The target is a transcriptional regulator from Pseudomonadota.

Target sequence: MSLNNVYQKAEETAAYLTVLANAKRIEIVCLLEDSEFSVGALADKVHLSQSALSQHLAKLRSQGLVATRRDGQTIYYRLACPLATRLLTMMQDDEQQLTH

Starting antibody Fv, with each chain numbered sequentially: VH: QVQLQQSDAELVKPGASVKISCKASGYTFDNPEIHWVKQKPEQGLEWIGYIGIDIGNTKYNEKFKGKATLTADKSSSTAYMQLNSLTSEDSAVYFCKMGRRGYWGQGTTLTVSS VL: DIVMTQSQKFMSTSLGNRVSVTCKASQNVNGWVAWFQQKPGQSPKTLIYSLSIRHSGVPDRFTGSGSGTDFTLTINNVQSEDLAEYFCQQSYSFPWTFGGGTKLEIK

In silico complex, binder last:
């Protein structure tokens, strides 16, 4: 791996973390961890308009955090990258250890 | 604390249908996915499909379309799998499993015999 | 369909040893790999999900690792209760698919 690849990896990591640095996007990722949802169902769960949710989903898609699956006329969103699950699990474990 | 309790073993004749249940409890998240898995004796595991309990969204393995029908009852947190037109090839243990995290039910043995 | 291949059907080891169960995917599964333990006459139990996360109650001597298409379940300090069959599974693409299993024997 060249030195340029190391720097590019840091920039990619920062962009990834920036997309996760939002309470609604974290809530969306948590919901998608255990199930897939249509845009309408997901909007209801996170208390957003479908327009506002679609903007968040576009940001998540841009970093490969979510992907879509078509079933007839319905598009479902699923979690696409397990790294988000591992990061959130790690932060919960570290917080519990610090409070004990 | 998540528990999946499946219905009892079934002995049925060829050509019949059977409905196997999977009651979920102890979970705290919305629309848990209940996945169904087939295991024949001394064979591997085959994924049949899933259903989300609250919304009823499904996905089937194409191999099992027409054989299996997945339904759910949100009020009782129970998923169901109906298997149709049974043959000896359908004799297996059927497991339900919750999502990617993989909480497993105890299994339901289906024997198709004349 | 994504094929999950466990090339070793049987493995034998001694108490206290380290053993590695391997699994190869026919294409990239983006780390969506789980490992299950099944003892004779029992349902599978989840050991590892999402590549490397231990399921609740699983001893830390079980670890999952890998990347791309090559995945490993490592069992350190093998105990007598580890006598079981081990399956990998991908949850990246439908249909979800399982490896053929690896039976671990303890001498």
């Amino acid at each position: 791996m060249s030195l340029n690849n190391v720097y590019q990896k840091a920039e990619e990591t920062a962009a990834y973390l920036t997309v996760l640095a939002n309470a609604k996007r974290i809530e969306i990722v948590c919901l998608l961890e255990d199930s897939e949802f249509s845009v309408g169902a997901l909007a209801d769960k996170v208390h957003l308009s479908q327009s506002a949710l679609s903007q968040h989903l576009a940001k998540l898609r841009s970093q490969g955090l979510v992907a879509t699956r078509r079933d007839g006329q319905t598009i479902y969103y699923r979690l696409a990258c397990p790294l988000a699950t591992r990061l959130l699990t790690m932060m919960q474990d570290d917080e519990q250890q610090l409070t004990h | 604390q998540v528990q999946l309790q499946q219905s009892d073993a079934e002995l049925v004749k060829p050509g019949a249908s059977v409905k196997i249940s999977c009651k979920a409890s102890g979970y705290t998240f919305d629309n848990p996915e209940i996945h169904w898995v087939k295991q024949k004796p001394e064979q591997g595991l085959e994924w049949i499909g899933y259903i989300g309990i609250d919304i009823g969204n499904t996905k089937y393995n194409e191999k099992f379309k027409g054989k299996a029908t997945l339904t759910a009852d949100k009020s009782s947190s129970t998923a169901y799998m109906q298997l149709n037109s049974l043959t000896s090839e359908d004799s297996a243990v059927y497991f339900c499993k919750m999502g990617r995290r993989g909480y497993w039910g105890q299994g339901t043995t289906l024997t198709v015999s004349s | 369909d994504i094929v999950m291949t466990q090339s070793q059907k049987f493995m034998s080891t001694s108490l206290g040893n380290r053993v590695s169960v391997t699994c190869k995917a026919s294409q990239n599964v983006n780390g969506w790999v789980a490992w299950f333990q099944q003892k004779p006459g029992q349902s599978p139990k989840t050991l590892i999900y999402s590549l490397s996360i231990r399921h609740s109650g699983v001893p830390d001597r079980f670890t999952g690792s890998g990347s791309g298409t090559d995945f490993t379940l490592t069992i350190n300090n093998v105990q007598s209760e580890d006598l079981a069959e081990y399956f990998c599974q991908q949850s990246y693409s439908f249909p979800w698919t399982f490896g053929g299993g690896t039976k671990l024997e303890i001498k």

Every structure and binding effect described here is computed rather than measured.

The first design mutates L:glycine 31 to tyrosine and L:phenylalanine 94 to glutamine (H: and L: mark the antibody's heavy and light chains; unprefixed residues are the target's). L:Gly31 grazes Pro82, and L:Phe94 lies against Arg69 and Arg78. The predicted effect on affinity is strongly detrimental. No reliable complex emerges, so added bulk cannot be separated from lost aromatic packing. The starting antibody remains the template, the best design so far.

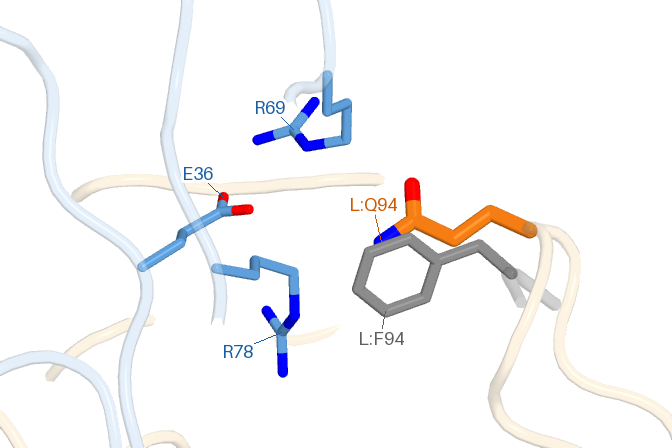
L:phenylalanine 94 to glutamine near Glu36, Arg69 and Arg78, with the old side chain gray, the new one orange and target residues blue. Throughout, dashed lines are the polar contacts of just the one model drawn; only those that persist from model to model count as bonds in the text.

The next design changes H:phenylalanine 29, which rests on Asp34, to lysine. Modelled binding moves upward. H:Lys29 forms a salt bridge with Glu33, and L:Ile53 gains contact with Thr89. A positive charge probably suits the acidic pair Glu33 and Asp34 better than a nonpolar ring does. This design becomes the template.

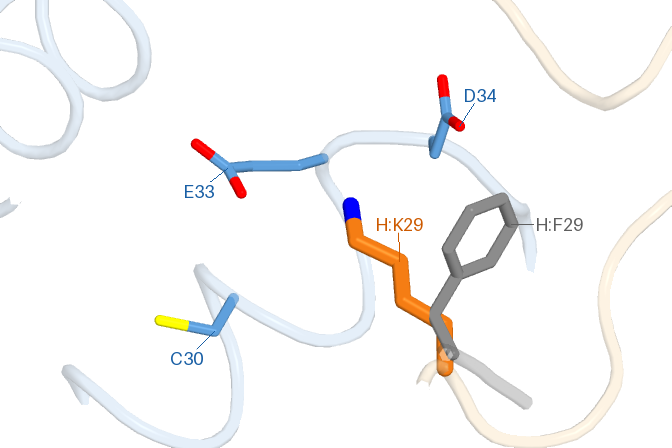
H:phenylalanine 29 to lysine, with Cys30, Glu33 and Asp34.

H:isoleucine 55 to tryptophan is paired with L:glycine 31 to tryptophan. The isoleucine packs against Phe37, while the glycine skims Pro82. This variant will presumably bind far more weakly than the template, which is retained. Its position on the target is uncertain; either large ring might cause crowding.

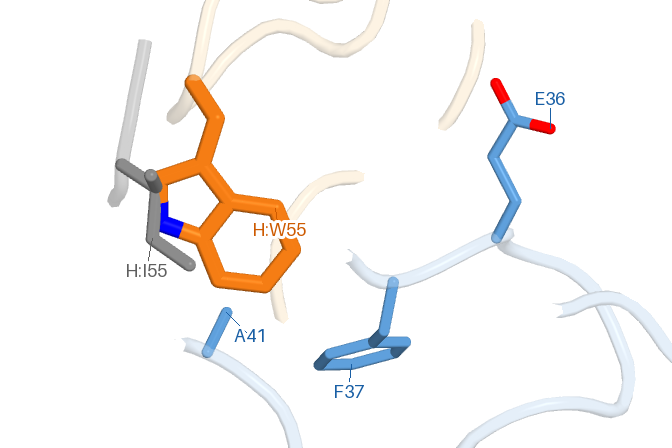
H:isoleucine 55 to tryptophan, with Glu36, Phe37 and Ala41.

Another design combines L:tyrosine 49 to arginine, in the framework, with L:isoleucine 53 to leucine. The tyrosine brushes Thr85 and Thr89, and the isoleucine packs against both and against Arg86. Together the mutations are predicted to strengthen the association greatly, giving a new template. L:Arg49 still only brushes the threonines, L:Leu53 packs against Thr89 alone, and the heavy chain loses the H:Lys29 bridge to Glu33 and backbone hydrogen bonds to Asp34. These contacts do not explain the gain, and neither mutation can be credited separately.

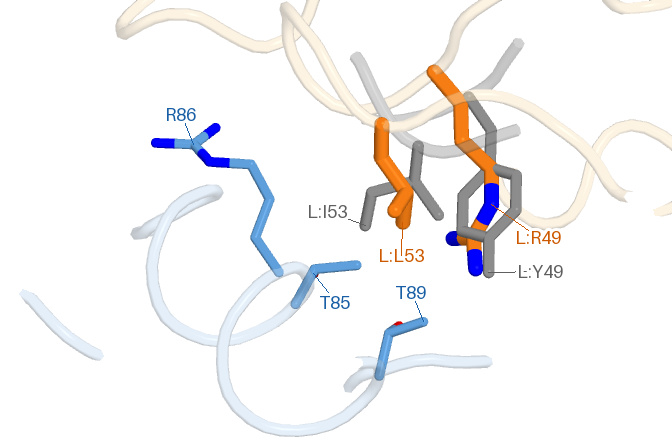
L:tyrosine 49 to arginine and L:isoleucine 53 to leucine, with Thr85, Arg86 and Thr89.

H:isoleucine 55 to asparagine accompanies L:serine 52 to threonine, altering residues that pack on Phe37 and graze Arg86, respectively. The expected effect on affinity is severely detrimental, and the template stands. L:Thr52 remains marginal, while H:Asn55 has no stable target contact. Lost hydrophobic cover for Phe37 is the likelier cause, although the pairing leaves this unproven.

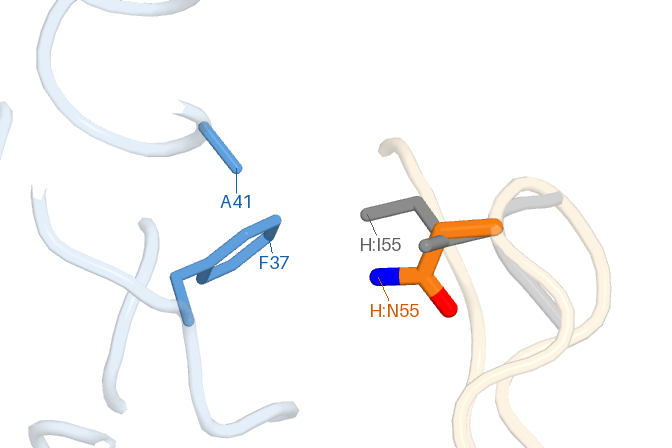
H:isoleucine 55 to asparagine, with Phe37 and Ala41.

The following design takes H:tyrosine 50 to phenylalanine and H:isoleucine 55 to leucine. The tyrosine packs against Glu36 and hydrogen-bonds to it; the isoleucine meets Phe37. Computed binding rises, and both mutations enter the template. H:Phe50 keeps the packing without the hydrogen bond, and H:Leu55 reaches Ala41 as well as Phe37. Nearby, H:Tyr27 bonds to Asp34, H:Asp30 meets Phe37, and H:Lys29 recovers its Glu33 bridge while losing packing on Asp34. A better hydrophobic fit may contribute, though neither mutation is isolated.

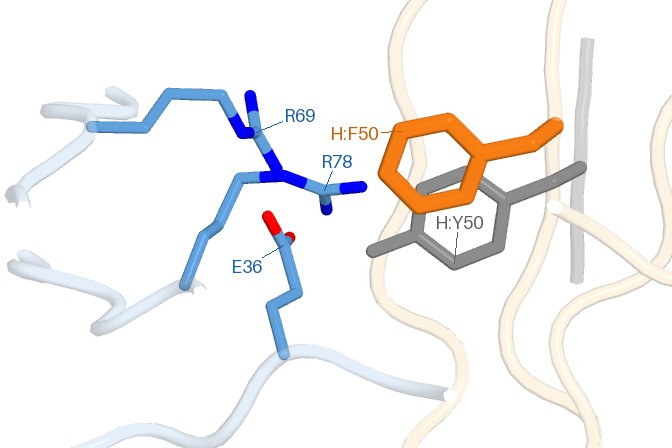
H:tyrosine 50 to phenylalanine, with Glu36, Arg69 and Arg78.

L:serine 52, at the fringe of Arg86, is next mutated to asparagine alone. This variant is expected to bind on par with the template and is not adopted. L:Asn52 is equally peripheral, which may explain the tolerance, and L:Ser50 loses its packing on Thr85.

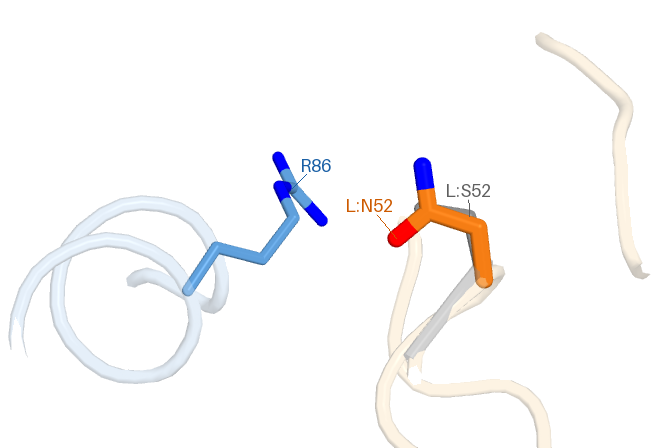
L:serine 52 to asparagine, beside Arg86.

L:serine 52 to asparagine then joins L:leucine 51 to glycine; both original residues make only glancing contact with Arg86. The pair leaves the predicted association essentially unaltered, and the template is kept. L:Asn52 now hydrogen-bonds to Arg86, and L:Leu53 shifts from Thr89 to Arg86. Losses at L:Ser50 and H:Asn31, with Thr85 and the Glu36 backbone respectively, may offset the new bond.

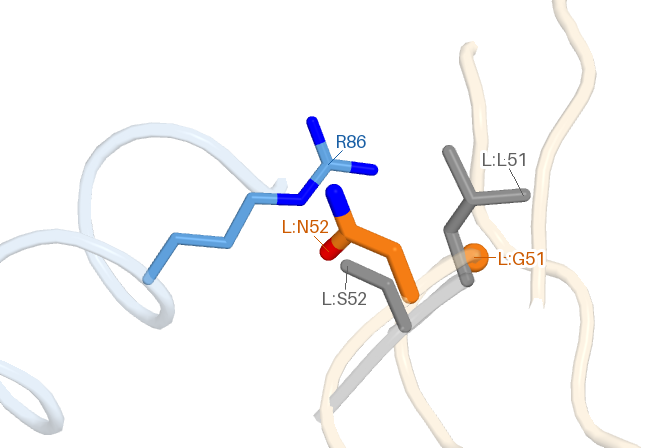
L:serine 52 to asparagine and L:leucine 51 to glycine, beside Arg86.

L:leucine 51 to glycine is also tested alone, removing a side chain that scarcely reaches Arg86. No appreciable effect on affinity is expected, so the template stays. The glycine remains at the edge, and L:Ser50 again leaves Thr85. The leucine apparently contributes little.

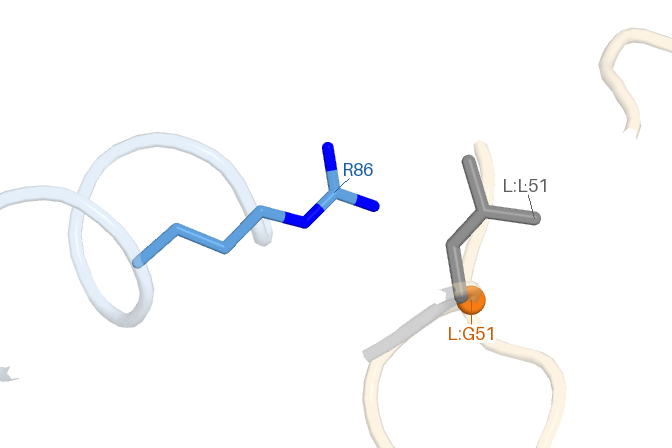
L:leucine 51 to glycine, beside Arg86.

A further design mutates H:glutamate 33 to alanine and H:leucine 55 to phenylalanine. The glutamate packs on Ser35, hydrogen-bonds to the Glu36 backbone despite the nearby like charge, and forms a salt bridge with Arg78. The leucine covers Phe37 and Ala41. Modelled binding falls steeply, and both mutations are dropped. H:Ala33 merely packs on Asp34 and Ser35, H:Phe55 trades Ala41 for Lys45, and H:Tyr27 and H:Lys29 lose their bonds to Asp34. Losing the glutamate's polar anchoring is a plausible cause, but the larger ring may share responsibility.

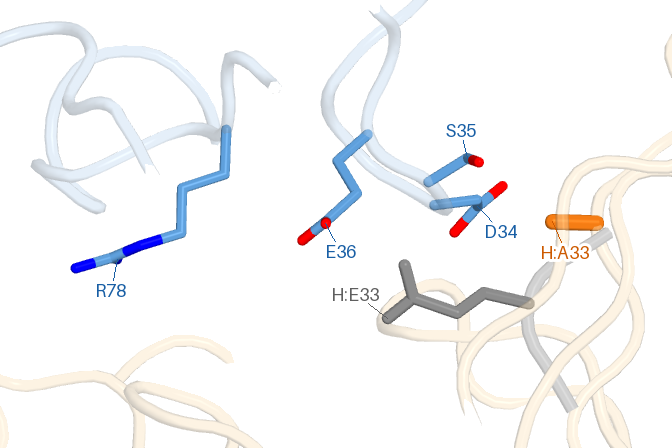
H:glutamate 33 to alanine, with Asp34, Ser35, Glu36 and Arg78.

L:serine 93, which has no lasting target contact, is changed to aspartate. The variant will presumably bind about as well as the template, which it does not replace. The aspartate also finds no partner, so its charge probably matters little.

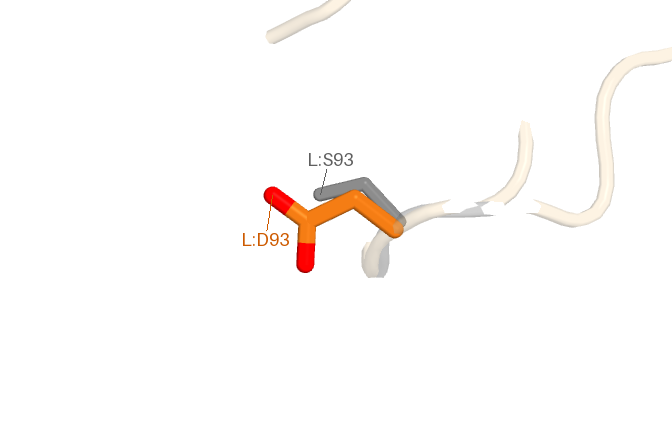
L:serine 93 to aspartate, with no target residue close enough to draw.

L:serine 93 to aspartate is then combined with L:serine 52 to asparagine, replacing one serine clear of the target and another grazing Arg86. The computed association is about unchanged, and the template persists. L:Asp93 remains unengaged, while L:Asn52 hydrogen-bonds to Arg86. Such a peripheral bond may be worth little more than the bonds to water it replaces.

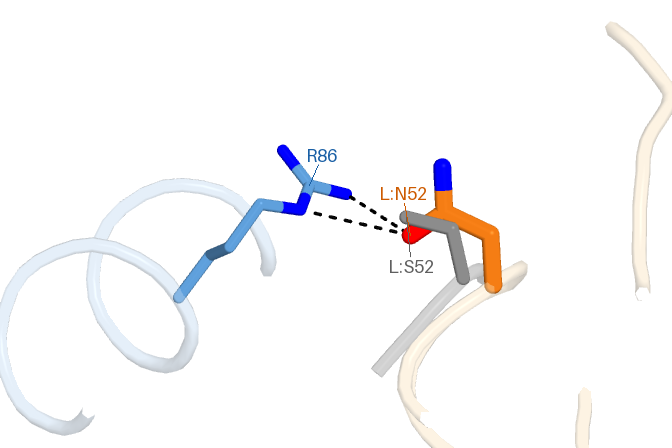
L:serine 52 to asparagine, from the design with L:Asp93, beside Arg86.

H:phenylalanine 50, which lies against Glu36, is mutated to leucine. The predicted effect on affinity is negligible, and the template keeps phenylalanine. H:Leu50 only skims Glu36 and Arg78, while H:Arg100 gains packing on Arg78. An aromatic ring therefore seems dispensable here.

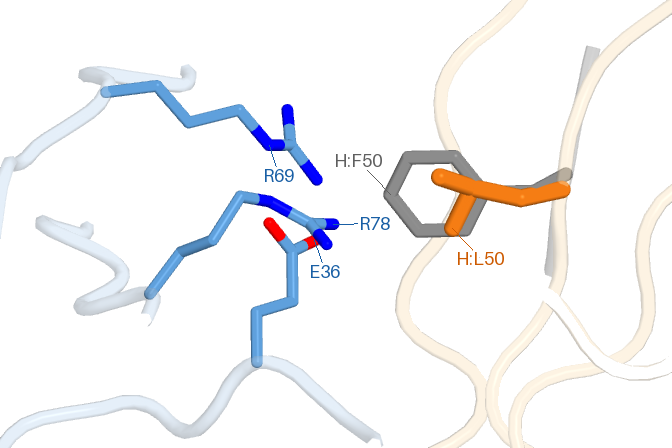
H:phenylalanine 50 to leucine, with Glu36, Arg69 and Arg78.

L:glycine 31 to tyrosine returns as a single mutation, at the position that skims Pro82. Modelled binding moves downward, so glycine stays. The ring adds no real packing. H:Tyr27 loses Asp34 and L:Ser50 loses Thr85, although new hydrogen bonds join H:Asp30 to Ser35 and L:Ser52 to Arg86. Bulk here may disturb the fit, consistent with both earlier designs that placed a ring at this position.

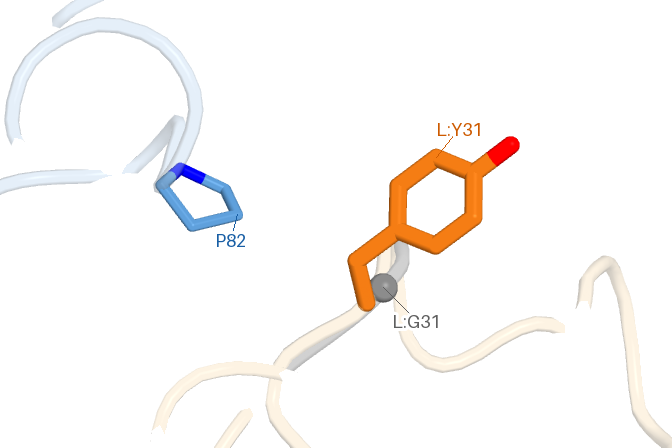
L:glycine 31 to tyrosine, beside Pro82.

Another design joins H:asparagine 57 to histidine with H:threonine 58 to lysine. The asparagine hydrogen-bonds to Glu36 and rests on Tyr76, and the threonine's backbone bonds to Arg69. This variant is expected to bind more weakly than the template and is set aside. H:His57 keeps Tyr76 but bonds to Ser35 instead, H:Lys58 only grazes Arg69 and Asp71, and H:Asn31 loses bonds to Ser35 and Glu36. The disrupted hydrogen-bond network probably accounts for the decline.

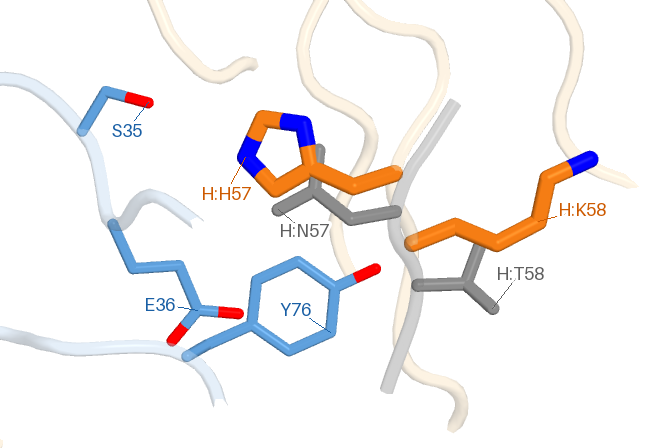
H:asparagine 57 to histidine and H:threonine 58 to lysine, with Ser35, Glu36 and Tyr76.

H:glutamate 33 to threonine is paired with the reversion of L:arginine 49 to tyrosine. The glutamate engages Ser35, Glu36 and Arg78, while the arginine lightly touches the target's Glu33, Thr85 and Thr89. The pair is predicted to weaken the association greatly, leaving the template in place. H:Thr33 bonds only to the Asp34 backbone, L:Tyr49 brushes just the threonines, and H:Tyr27 and H:Lys29 again lose their bonds to Asp34. The missing Arg78 salt bridge is a recurring suspect, though removing a positive charge near the target's Glu33 may also matter.

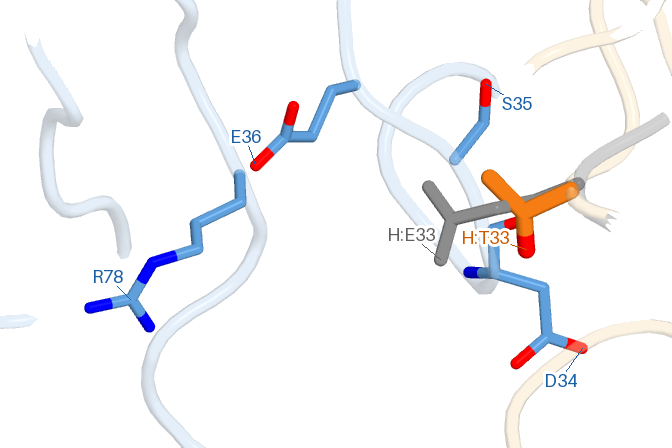
H:glutamate 33 to threonine, with Asp34, Ser35, Glu36 and Arg78.

H:glutamate 33 to tyrosine is tested with H:asparagine 57 to tryptophan. Both original residues hydrogen-bond to Glu36, with the glutamate also bridging to Arg78 and the asparagine resting on Tyr76. The computed effect on affinity is strongly detrimental, and neither mutation is kept. No dependable binding arrangement is found, perhaps because two large rings cannot substitute for these smaller polar groups.

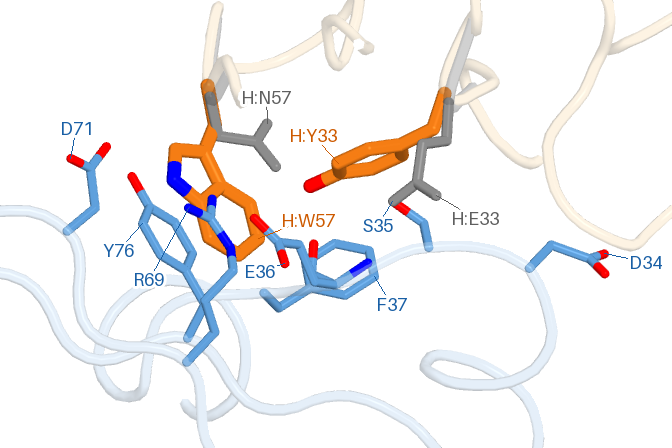
H:glutamate 33 to tyrosine and H:asparagine 57 to tryptophan, overlaid on the template's pose near Glu36, Arg69 and Tyr76.

The best design overall carries H:Lys29, H:Phe50, H:Leu55, L:Arg49 and L:Leu53. Its interface is modelled with confidence, and it is predicted to bind far better than the starting antibody.

Its sequence is: VH: QVQLQQSDAELVKPGASVKISCKASGYTKDNPEIHWVKQKPEQGLEWIGFIGIDLGNTKYNEKFKGKATLTADKSSSTAYMQLNSLTSEDSAVYFCKMGRRGYWGQGTTLTVSS VL: DIVMTQSQKFMSTSLGNRVSVTCKASQNVNGWVAWFQQKPGQSPKTLIRSLSLRHSGVPDRFTGSGSGTDFTLTINNVQSEDLAEYFCQQSYSFPWTFGGGTKLEIK

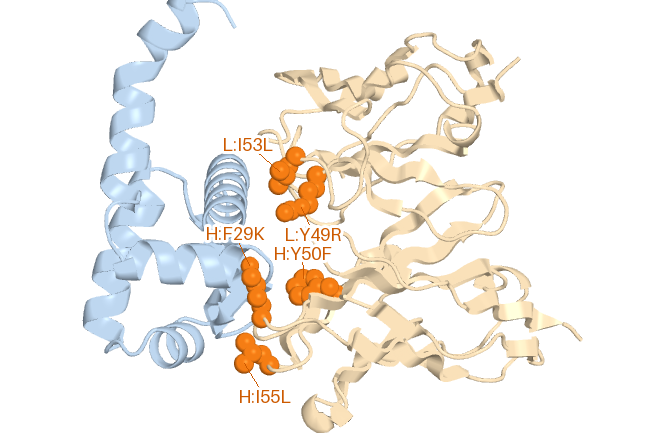
The whole final complex, with the target pale blue, the antibody pale orange and side chains that differ from the start as orange spheres.

The predictions favor a binder that matches the target's charges, with H:Lys29 and H:Arg101 facing Glu33 and Asp34, H:Asp30 facing Lys45, and H:Glu33 facing Arg78. They favor compact hydrogen-bonding residues, H:Asn31 and H:Asn57, along Ser35 and Glu36, and a medium aliphatic side chain at H:55 over Phe37 and Ala41. Aromatic packing comes from L:Trp32 across Leu79 to Pro82, never varied, and L:Phe94 against Arg69 and Arg78. L:Arg49 and L:Leu53 are favored together near Thr89, whereas H:50 accepts phenylalanine or leucine, and L:51, L:52 and L:93 offer little leverage. The predictions argue against bulk at L:31 and, less certainly because those mutations came in pairs, against replacing H:Glu33 or H:Asn57 or placing polar or aromatic residues at H:55.